# Mutating a minibinder against a Polaribacter DUF4252 protein

The target is a DUF4252 domain-containing protein from an unclassified Polaribacter.

Target sequence: MKKAFLVFVVLFLSSSIHSQHSGIGDDHFKQVEREIKIDIDETIFPKVNTNTYMSGKPKSLFLSALVENSYMNGKSKMLKFFYDKKFDKKEEKMIASKKVFSIEGTINKDGIDFVNKNYCIQYNEKSTIMITTLLEVEADAEYKGMLEKIVQSVVEKN

Starting binder: MRRRDDDERRRRRSDLAMFFFFLLTLLIQLSLFGDEDDEEEEKEEIIQRASDEFFDGDGDFINDPEVRFLIRRLINLFRKIKRFFRN

This is the structural model for those sequences.
Amino acid sequence: MKKAFLVFVVLFLSSSIHSQHSGIGDDHFKQVEREIKIDIDETIFPKVNTNTYMSGKPKSLFLSALVENSYMNGKSKMLKFFYDKKFDKKEEKMIASKKVFSIEGTINKDGIDFVNKNYCIQYNEKSTIMITTLLEVEADAEYKGMLEKIVQSVVEKN
Amino acid sequence: MRRRDDDERRRRRSDLAMFFFFLLTLLIQLSLFGDEDDEEEEKEEIIQRASDEFFDGDGDFINDPEVRFLIRRLINLFRKIKRFFRN
Repeated sequence: MKKAFLVFVVLFLSSSIHSQHSGIGDDHFKQVEREIKIDIDETIFPKVNTNTYMSGKPKSLFLSALVENSYMNGKSKMLKFFYDKKFDKKEEKMIASKKVFSIEGTINKDGIDFVNKNYCIQYNEKSTIMITTLLEVEADAEYKGMLEKIVQSVVEKN
Repeated sequence: MRRRDDDERRRRRSDLAMFFFFLLTLLIQLSLFGDEDDEEEEKEEIIQRASDEFFDGDGDFINDPEVRFLIRRLINLFRKIKRFFRN
């Protein structure tokens, strides 16, 4: 996660710097670590870290990050990263005047099948919101609908 | 500051930030519910695959000690996520 890199850089700079010549990088770190506005029921999907929500029943994950990278570059990297046949459901659409690209596939880990859906959401000319979700294939259909509404809330509120 | 130097530094951070997000995503996809110790060789393969795909096969920079330190911190975050799902 680029947050680990950015968190490390911010922590290192904060502990090393007490002078007035602090670098310009603070604004980039604050932007990337920014809480992403979201409508999510935390009694169903508990927050476990910044922009990270997980449940054990159903086994599910919602992870997001604001990344200072253009929509077109982010989409391009997603296409390269998820070229595997099992990620064959691709969609691009407009939601609330923003471009949203997603790639969906099914993964299996230790005998459990998951729907994995990955999103690249235009935030502005230079930044995107990246989202990944996991949900057990066997989960009740209402949970898939909840995750979709949560993603839509991110697009609408940011 | 010179505009060219700023652009290169910004691009480098942008690429690394995106790389770490994809690496975490891939670790979650492939390793979320397995035994942590049995997955060590698998994690290295995941790291190499993510680097190859993200940097078009020019991923030697992931062997830089500073980058490796950050990857290790990312793996520690992943372990917290994985531990949550095992409980």

All structures and binding effects here are computed predictions, not experimental measurements.

## Design 1: T25I

Note: T25I is expected to leave the strength of the complex about unchanged. Binder T25, in helix 1, rests against target T132. Isoleucine keeps the branched shape and drops the hydroxyl, but this design cannot be placed reliably, so its contacts are unknown. The starting binder remains the current lead.

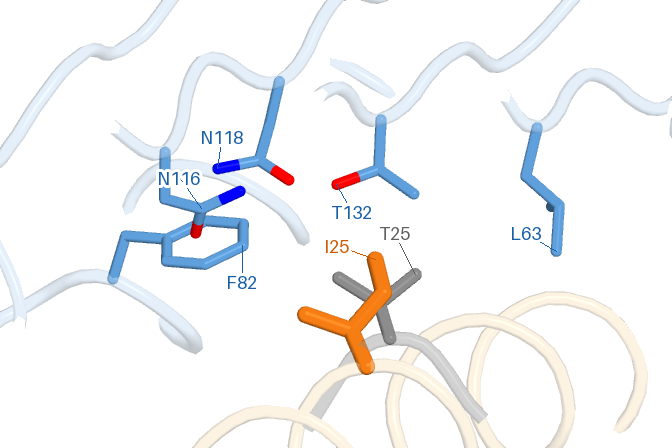
T25I near target L63, F82, N116, N118 and T132, with the old side chain gray, the new one orange and target residues blue. Here and below, any dashes link polar atoms that lie close in one sampled model; only those that persist from model to model count as bonds in the text.

## Design 2: E53N

E53N: probably a neutral change. In helix 2, the glutamate lies against target F81, while the shorter, uncharged asparagine meets target Y83. Trading one aromatic neighbor for another may roughly balance out. The mutation is not kept.

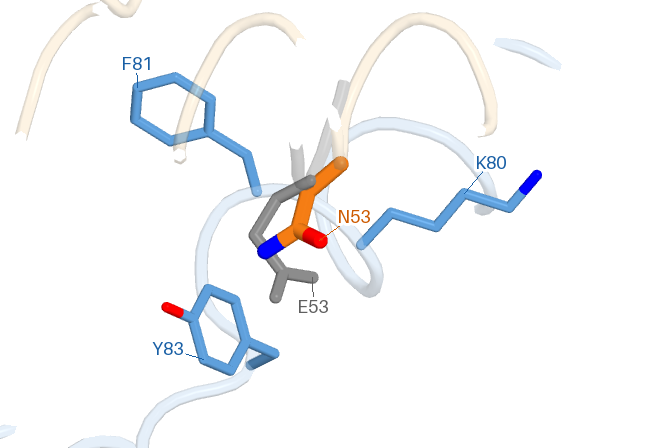
E53N with target K80, F81 and Y83.

## Design 3: F69R

When you put F69R into the binder, predicted affinity rises. Neither side chain at this helix 4 position holds a lasting target contact, so local contacts do not explain the gain. The binder shifts, bringing its F21 against target T132 and taking its R10 off target H28. This becomes the current lead.

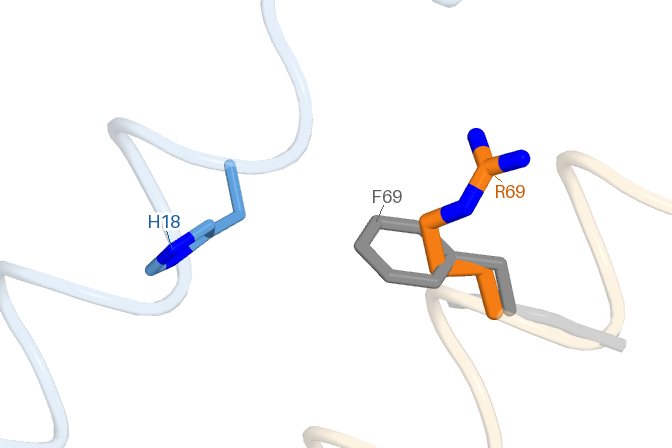
F69R near target H18, with the old binder overlaid on the new pose.

## Design 4: L30H

Note: L30H is expected to strengthen the complex. This helix 1 position makes a backbone hydrogen bond to target K109 both before and after. Histidine is more polar than leucine, but no new contact accounts for the improvement. L30H joins the current lead.

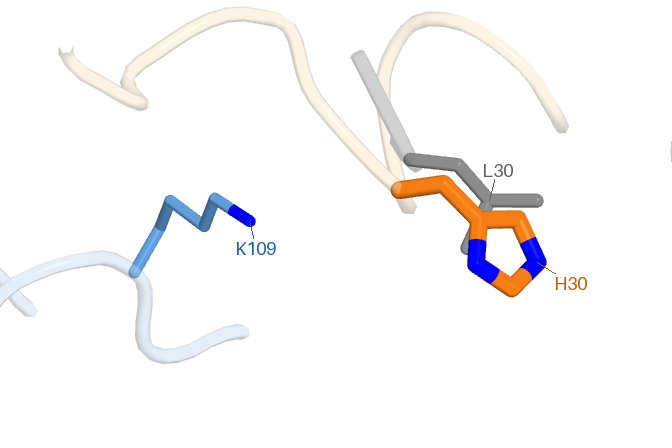
L30H beside target K109.

## Design 5: L77F

L77F: probably a better binder. The helix 4 leucine has no persistent target partner, whereas phenylalanine grazes target N49, and the binder repositions. So light a touch explains little, though the larger ring may help the helices settle differently. L77F is carried forward.

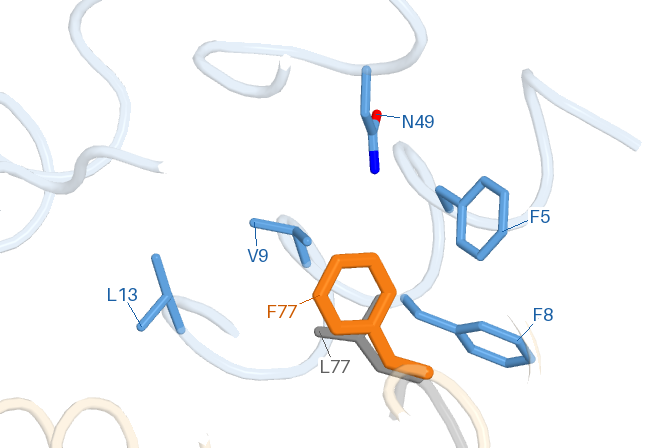
L77F with target F5, F8, V9, L13 and N49.

## Design 6: A50E+I81F

When you put A50E+I81F into the binder, predicted affinity falls sharply. In the current lead, binder A50 in helix 2 sits against target F81, and binder I81 in helix 4 against target M54. The mutant has no dependable bound model. A charge beside the aromatic ring or extra bulk beside the methionine could be responsible, but the effects are not separated. Both are dropped.

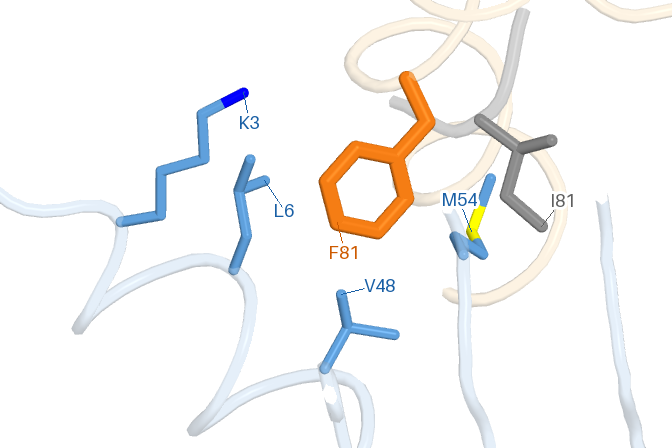
I81F with target K3, L6, V48 and M54.

## Design 7: D15F+F33E

Note: D15F+F33E is expected to strengthen the complex. Both positions are in helix 1. Binder D15 hydrogen-bonds to target N69, while the new ring spreads across target N69, N73 and K77. At binder position 33, packing against target F114 gives way to a salt bridge with target K86.

The binder also moves: its M18 reaches target M130, its F21 reaches target S64, and its T25 hydrogen-bonds to target T132. Losses include the salt bridge from binder D56 to target K80. Neither mutation can be credited alone, and both enter the current lead.

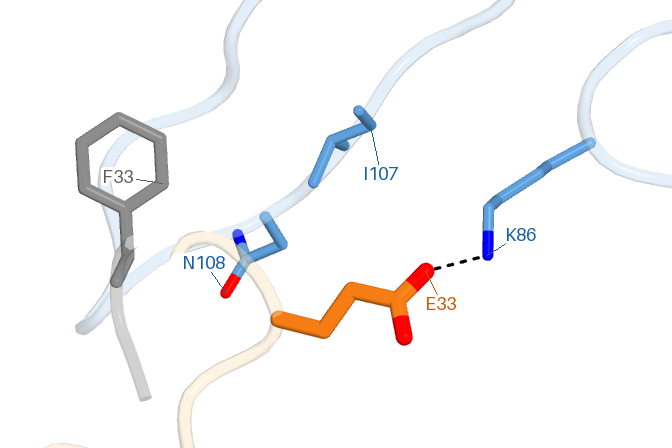
F33E with target K86, I107 and N108, the old binder overlaid on the new pose.

## Design 8: L16A+F55M

L16A+F55M: probably a much worse binder. These positions, in helices 1 and 2, do not consistently touch the target in either form. Yet binder M18 loses target M130, and binder T25 loses its hydrogen bond to target T132. One or both original side chains may brace the binder's own fold. The pair is discarded.

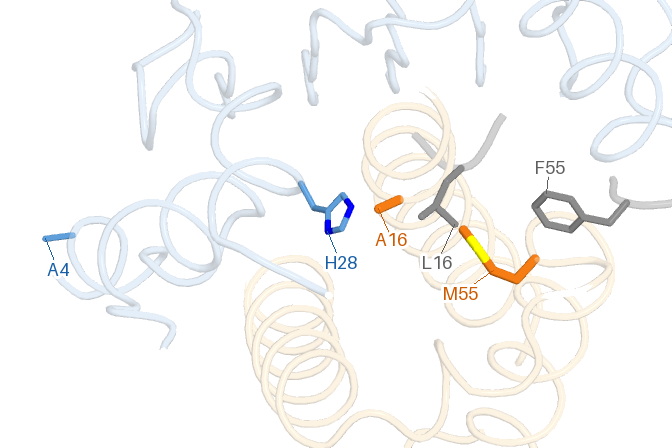
L16A+F55M with target A4 and H28.

## Design 9: F20L+F85L

When you put F20L+F85L into the binder, predicted affinity rises. Position 20, in helix 1, has no regular target partner either way. Binder F85, in helix 4, nestles among target M54, S60, L61, F114 and L134 and makes a backbone hydrogen bond to target K59. Leucine only brushes K59 and L134.

Meanwhile, binder E53 gains packing against target K77 and K80 and a salt bridge to K77. That may offset the loss, though the contacts do not clearly explain a net gain. Both mutations are kept.

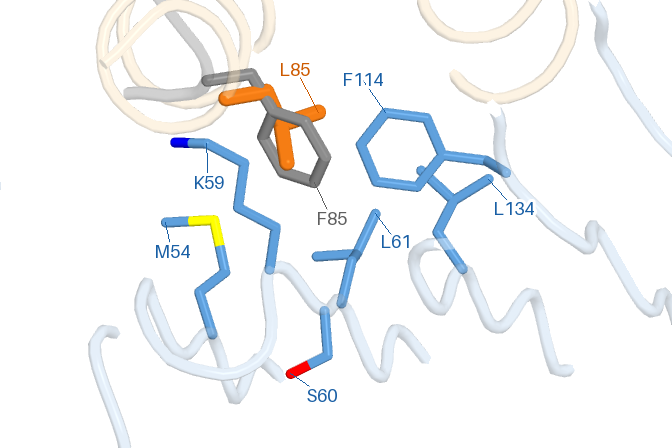
F85L with target M54, K59, S60, L61, F114 and L134.

## Design 10: L24F+E33N

Note: L24F+E33N is expected to weaken the complex greatly. In helix 1, phenylalanine at position 24 keeps target L63 and adds target L61. Asparagine at 33 gives up target K86 and I107, merely skimming target K109. Binder F21 also loses target S64 and A65. The larger ring may lift the helix off that strand, or asparagine may be too short to reach I107. Neither is retained.

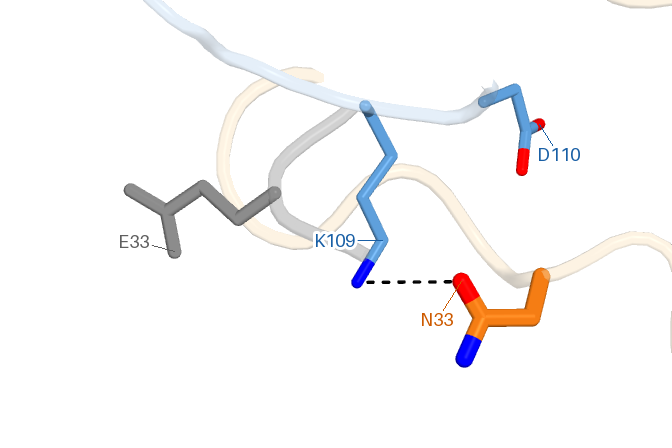
E33N with target K109 and D110, the old binder overlaid on the new pose.

## Design 11: M18E+I81L

M18E+I81L: probably a much worse binder. Binder M18, in helix 1, fits among target V67, N69, N73, G74 and M130. Glutamate hydrogen-bonds to N69 and forms a salt bridge with target K77, but loses N73, G74 and M130. Binder L81 keeps target M54 and adds target L61.

As the binder shifts, its F21 leaves target S64 and A65, and its F22 leaves target F82. Lost packing is a plausible cause, but this pair alone cannot assign blame. The current lead stands.

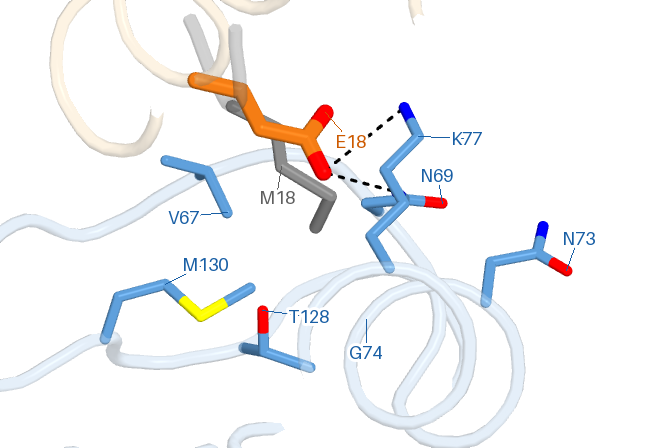
M18E in the double mutant, with target V67, N69, N73, G74, K77, T128 and M130.

## Design 12: M18E

When you put M18E alone into the binder, predicted affinity falls steeply, so I81L is not needed for the drop. Glutamate again bonds to target N69 and K77 while losing target N73, G74 and M130. Binder E53 also loses its hold on target K77. The new salt bridge seems to displace an existing one while sacrificing methionine's nonpolar fit. M18 stays.

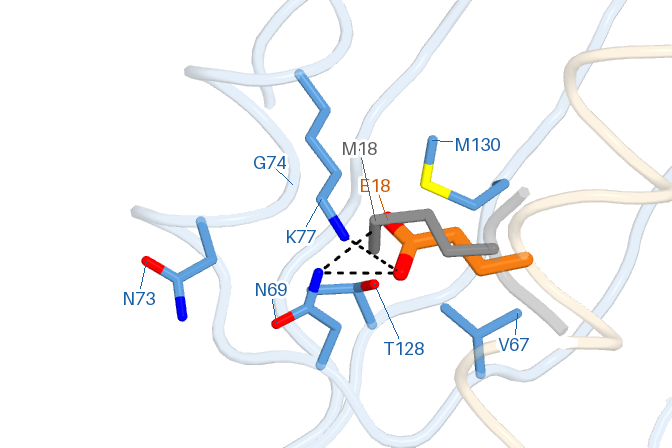
M18E alone, with target V67, N69, N73, G74, K77, T128 and M130.

## Design 13: E33Q

Note: E33Q is expected to leave binding about unchanged. Glutamine loses the salt bridge to target K86 but still lies against target I107. This suggests that reach matters more than charge here, consistent with the shorter asparagine missing I107. The current lead keeps E33.

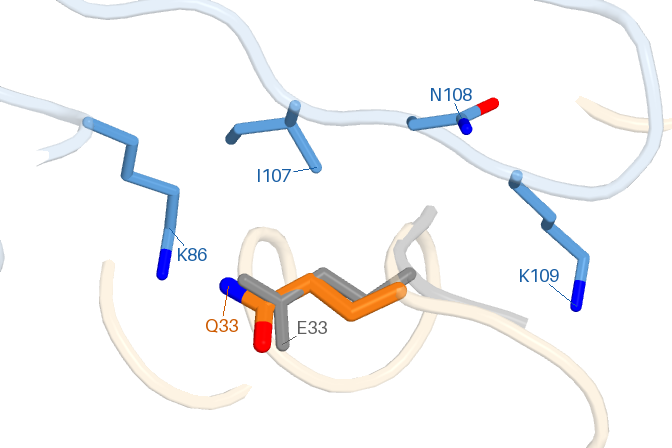
E33Q with target K86, I107, N108 and K109.

## Design 14: R73H

R73H: probably a neutral change. The helix 4 arginine has no stable target contact, while the histidine ring leans on target V7 and V10. Contact with this N-terminal stretch apparently adds little. The mutation is not adopted.

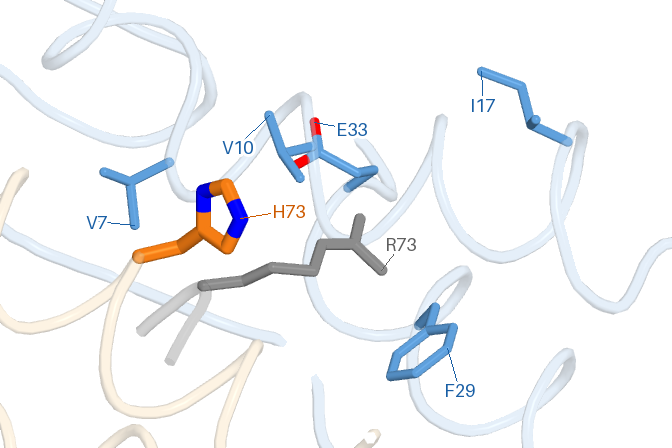
R73H with target V7, V10, I17, F29 and E33.

## Design 15: E66A+F77Y

When you put E66A+F77Y into helix 4, predicted affinity holds. Alanine meets target I24, where glutamate had no settled partner, and binder F61 and V67 join it there. At position 77, faint contacts with target F12, N49, T52 and L63 become packing against N49 and a hydrogen bond to T52. Binder E53 loses its packing against target K77, which may offset these gains. Neither mutation is kept.

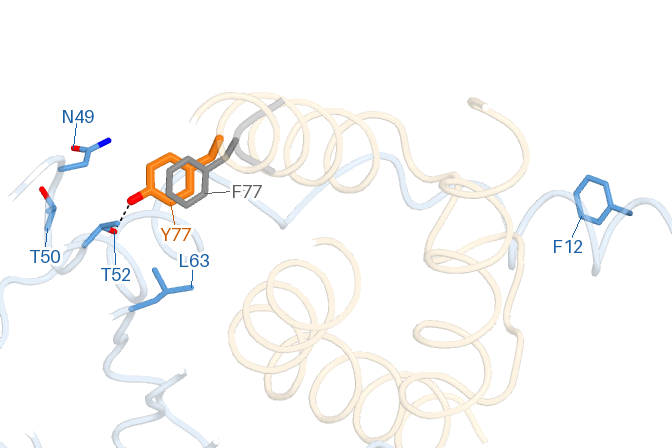
F77Y with target F12, N49, T50, T52 and L63.

## Design 16: F22D

Note: F22D is expected to weaken the complex severely. Binder F22, in helix 1, is surrounded by target K77, M78, F81, F82 and M130. The aspartate design yields no trustworthy placement. A short, charged side chain would probably leave this largely hydrophobic pocket unfilled and be costly to bury. F22 stays.

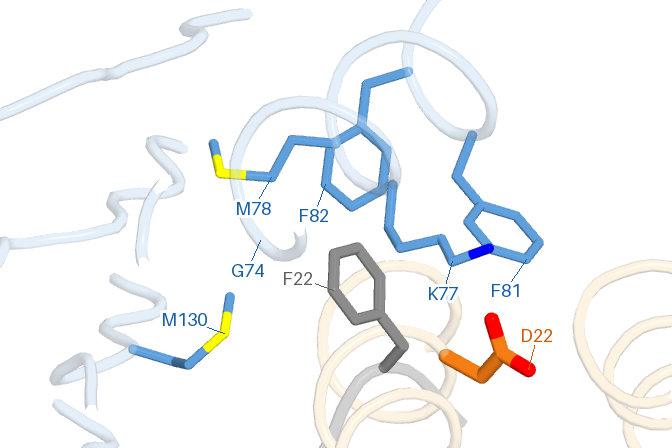
F22D overlaid on the earlier pose, with target G74, K77, M78, F81, F82 and M130.

## Final design: D15F+F20L+L30H+F33E+F69R+L77F+F85L

The best overall is design 9, predicted to bind far better than the start, with a confidently modelled interface.

Final binder: MRRRDDDERRRRRSFLAMFLFFLLTLLIQHSLEGDEDDEEEEKEEIIQRASDEFFDGDGDFINDPEVRRLIRRLINFFRKIKRFLRN

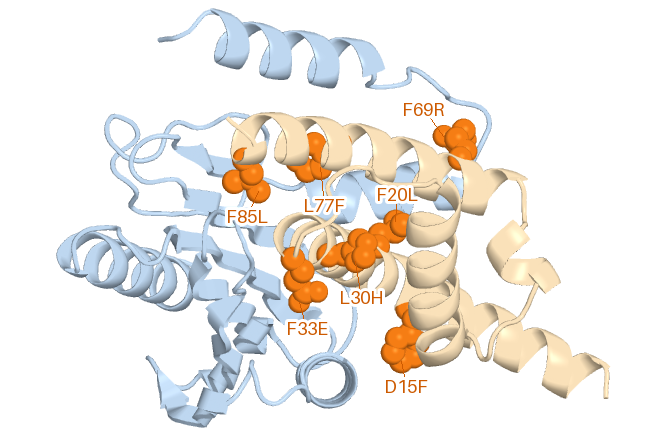
The final complex, with the target pale blue, the binder pale orange and the side chains that differ from the start as orange spheres.

## What this target wants

The predictions favor a largely hydrophobic face on binder helix 1. Position 18 suits methionine against target V67, G74 and M130. Binder F21 lies across the target strands at L63–A65 and M130–T132, and binder F22 fills the pocket formed by target M78, F81 and F82. Binder F15 extends this face over target N69 and N73, though it is only tested in a pair.

Polar contacts complete the modelled interface: binder T25 and Q29 hydrogen-bond to target T132 and N116, respectively. Binder position 33 accepts glutamate or glutamine, both long enough to reach target I107. From helix 2, binder A50, E53 and F54 cover target F81, with E53 also pairing with target K77 and K80.

The predictions argue against acidic residues at binder positions 18 and 22, and against A50E+I81F, L24F+E33N and L16A+F55M as pairs. They favor binder H30, R69 and F77 despite little direct contact, while added contacts with the target's N-terminal region bring no clear gain.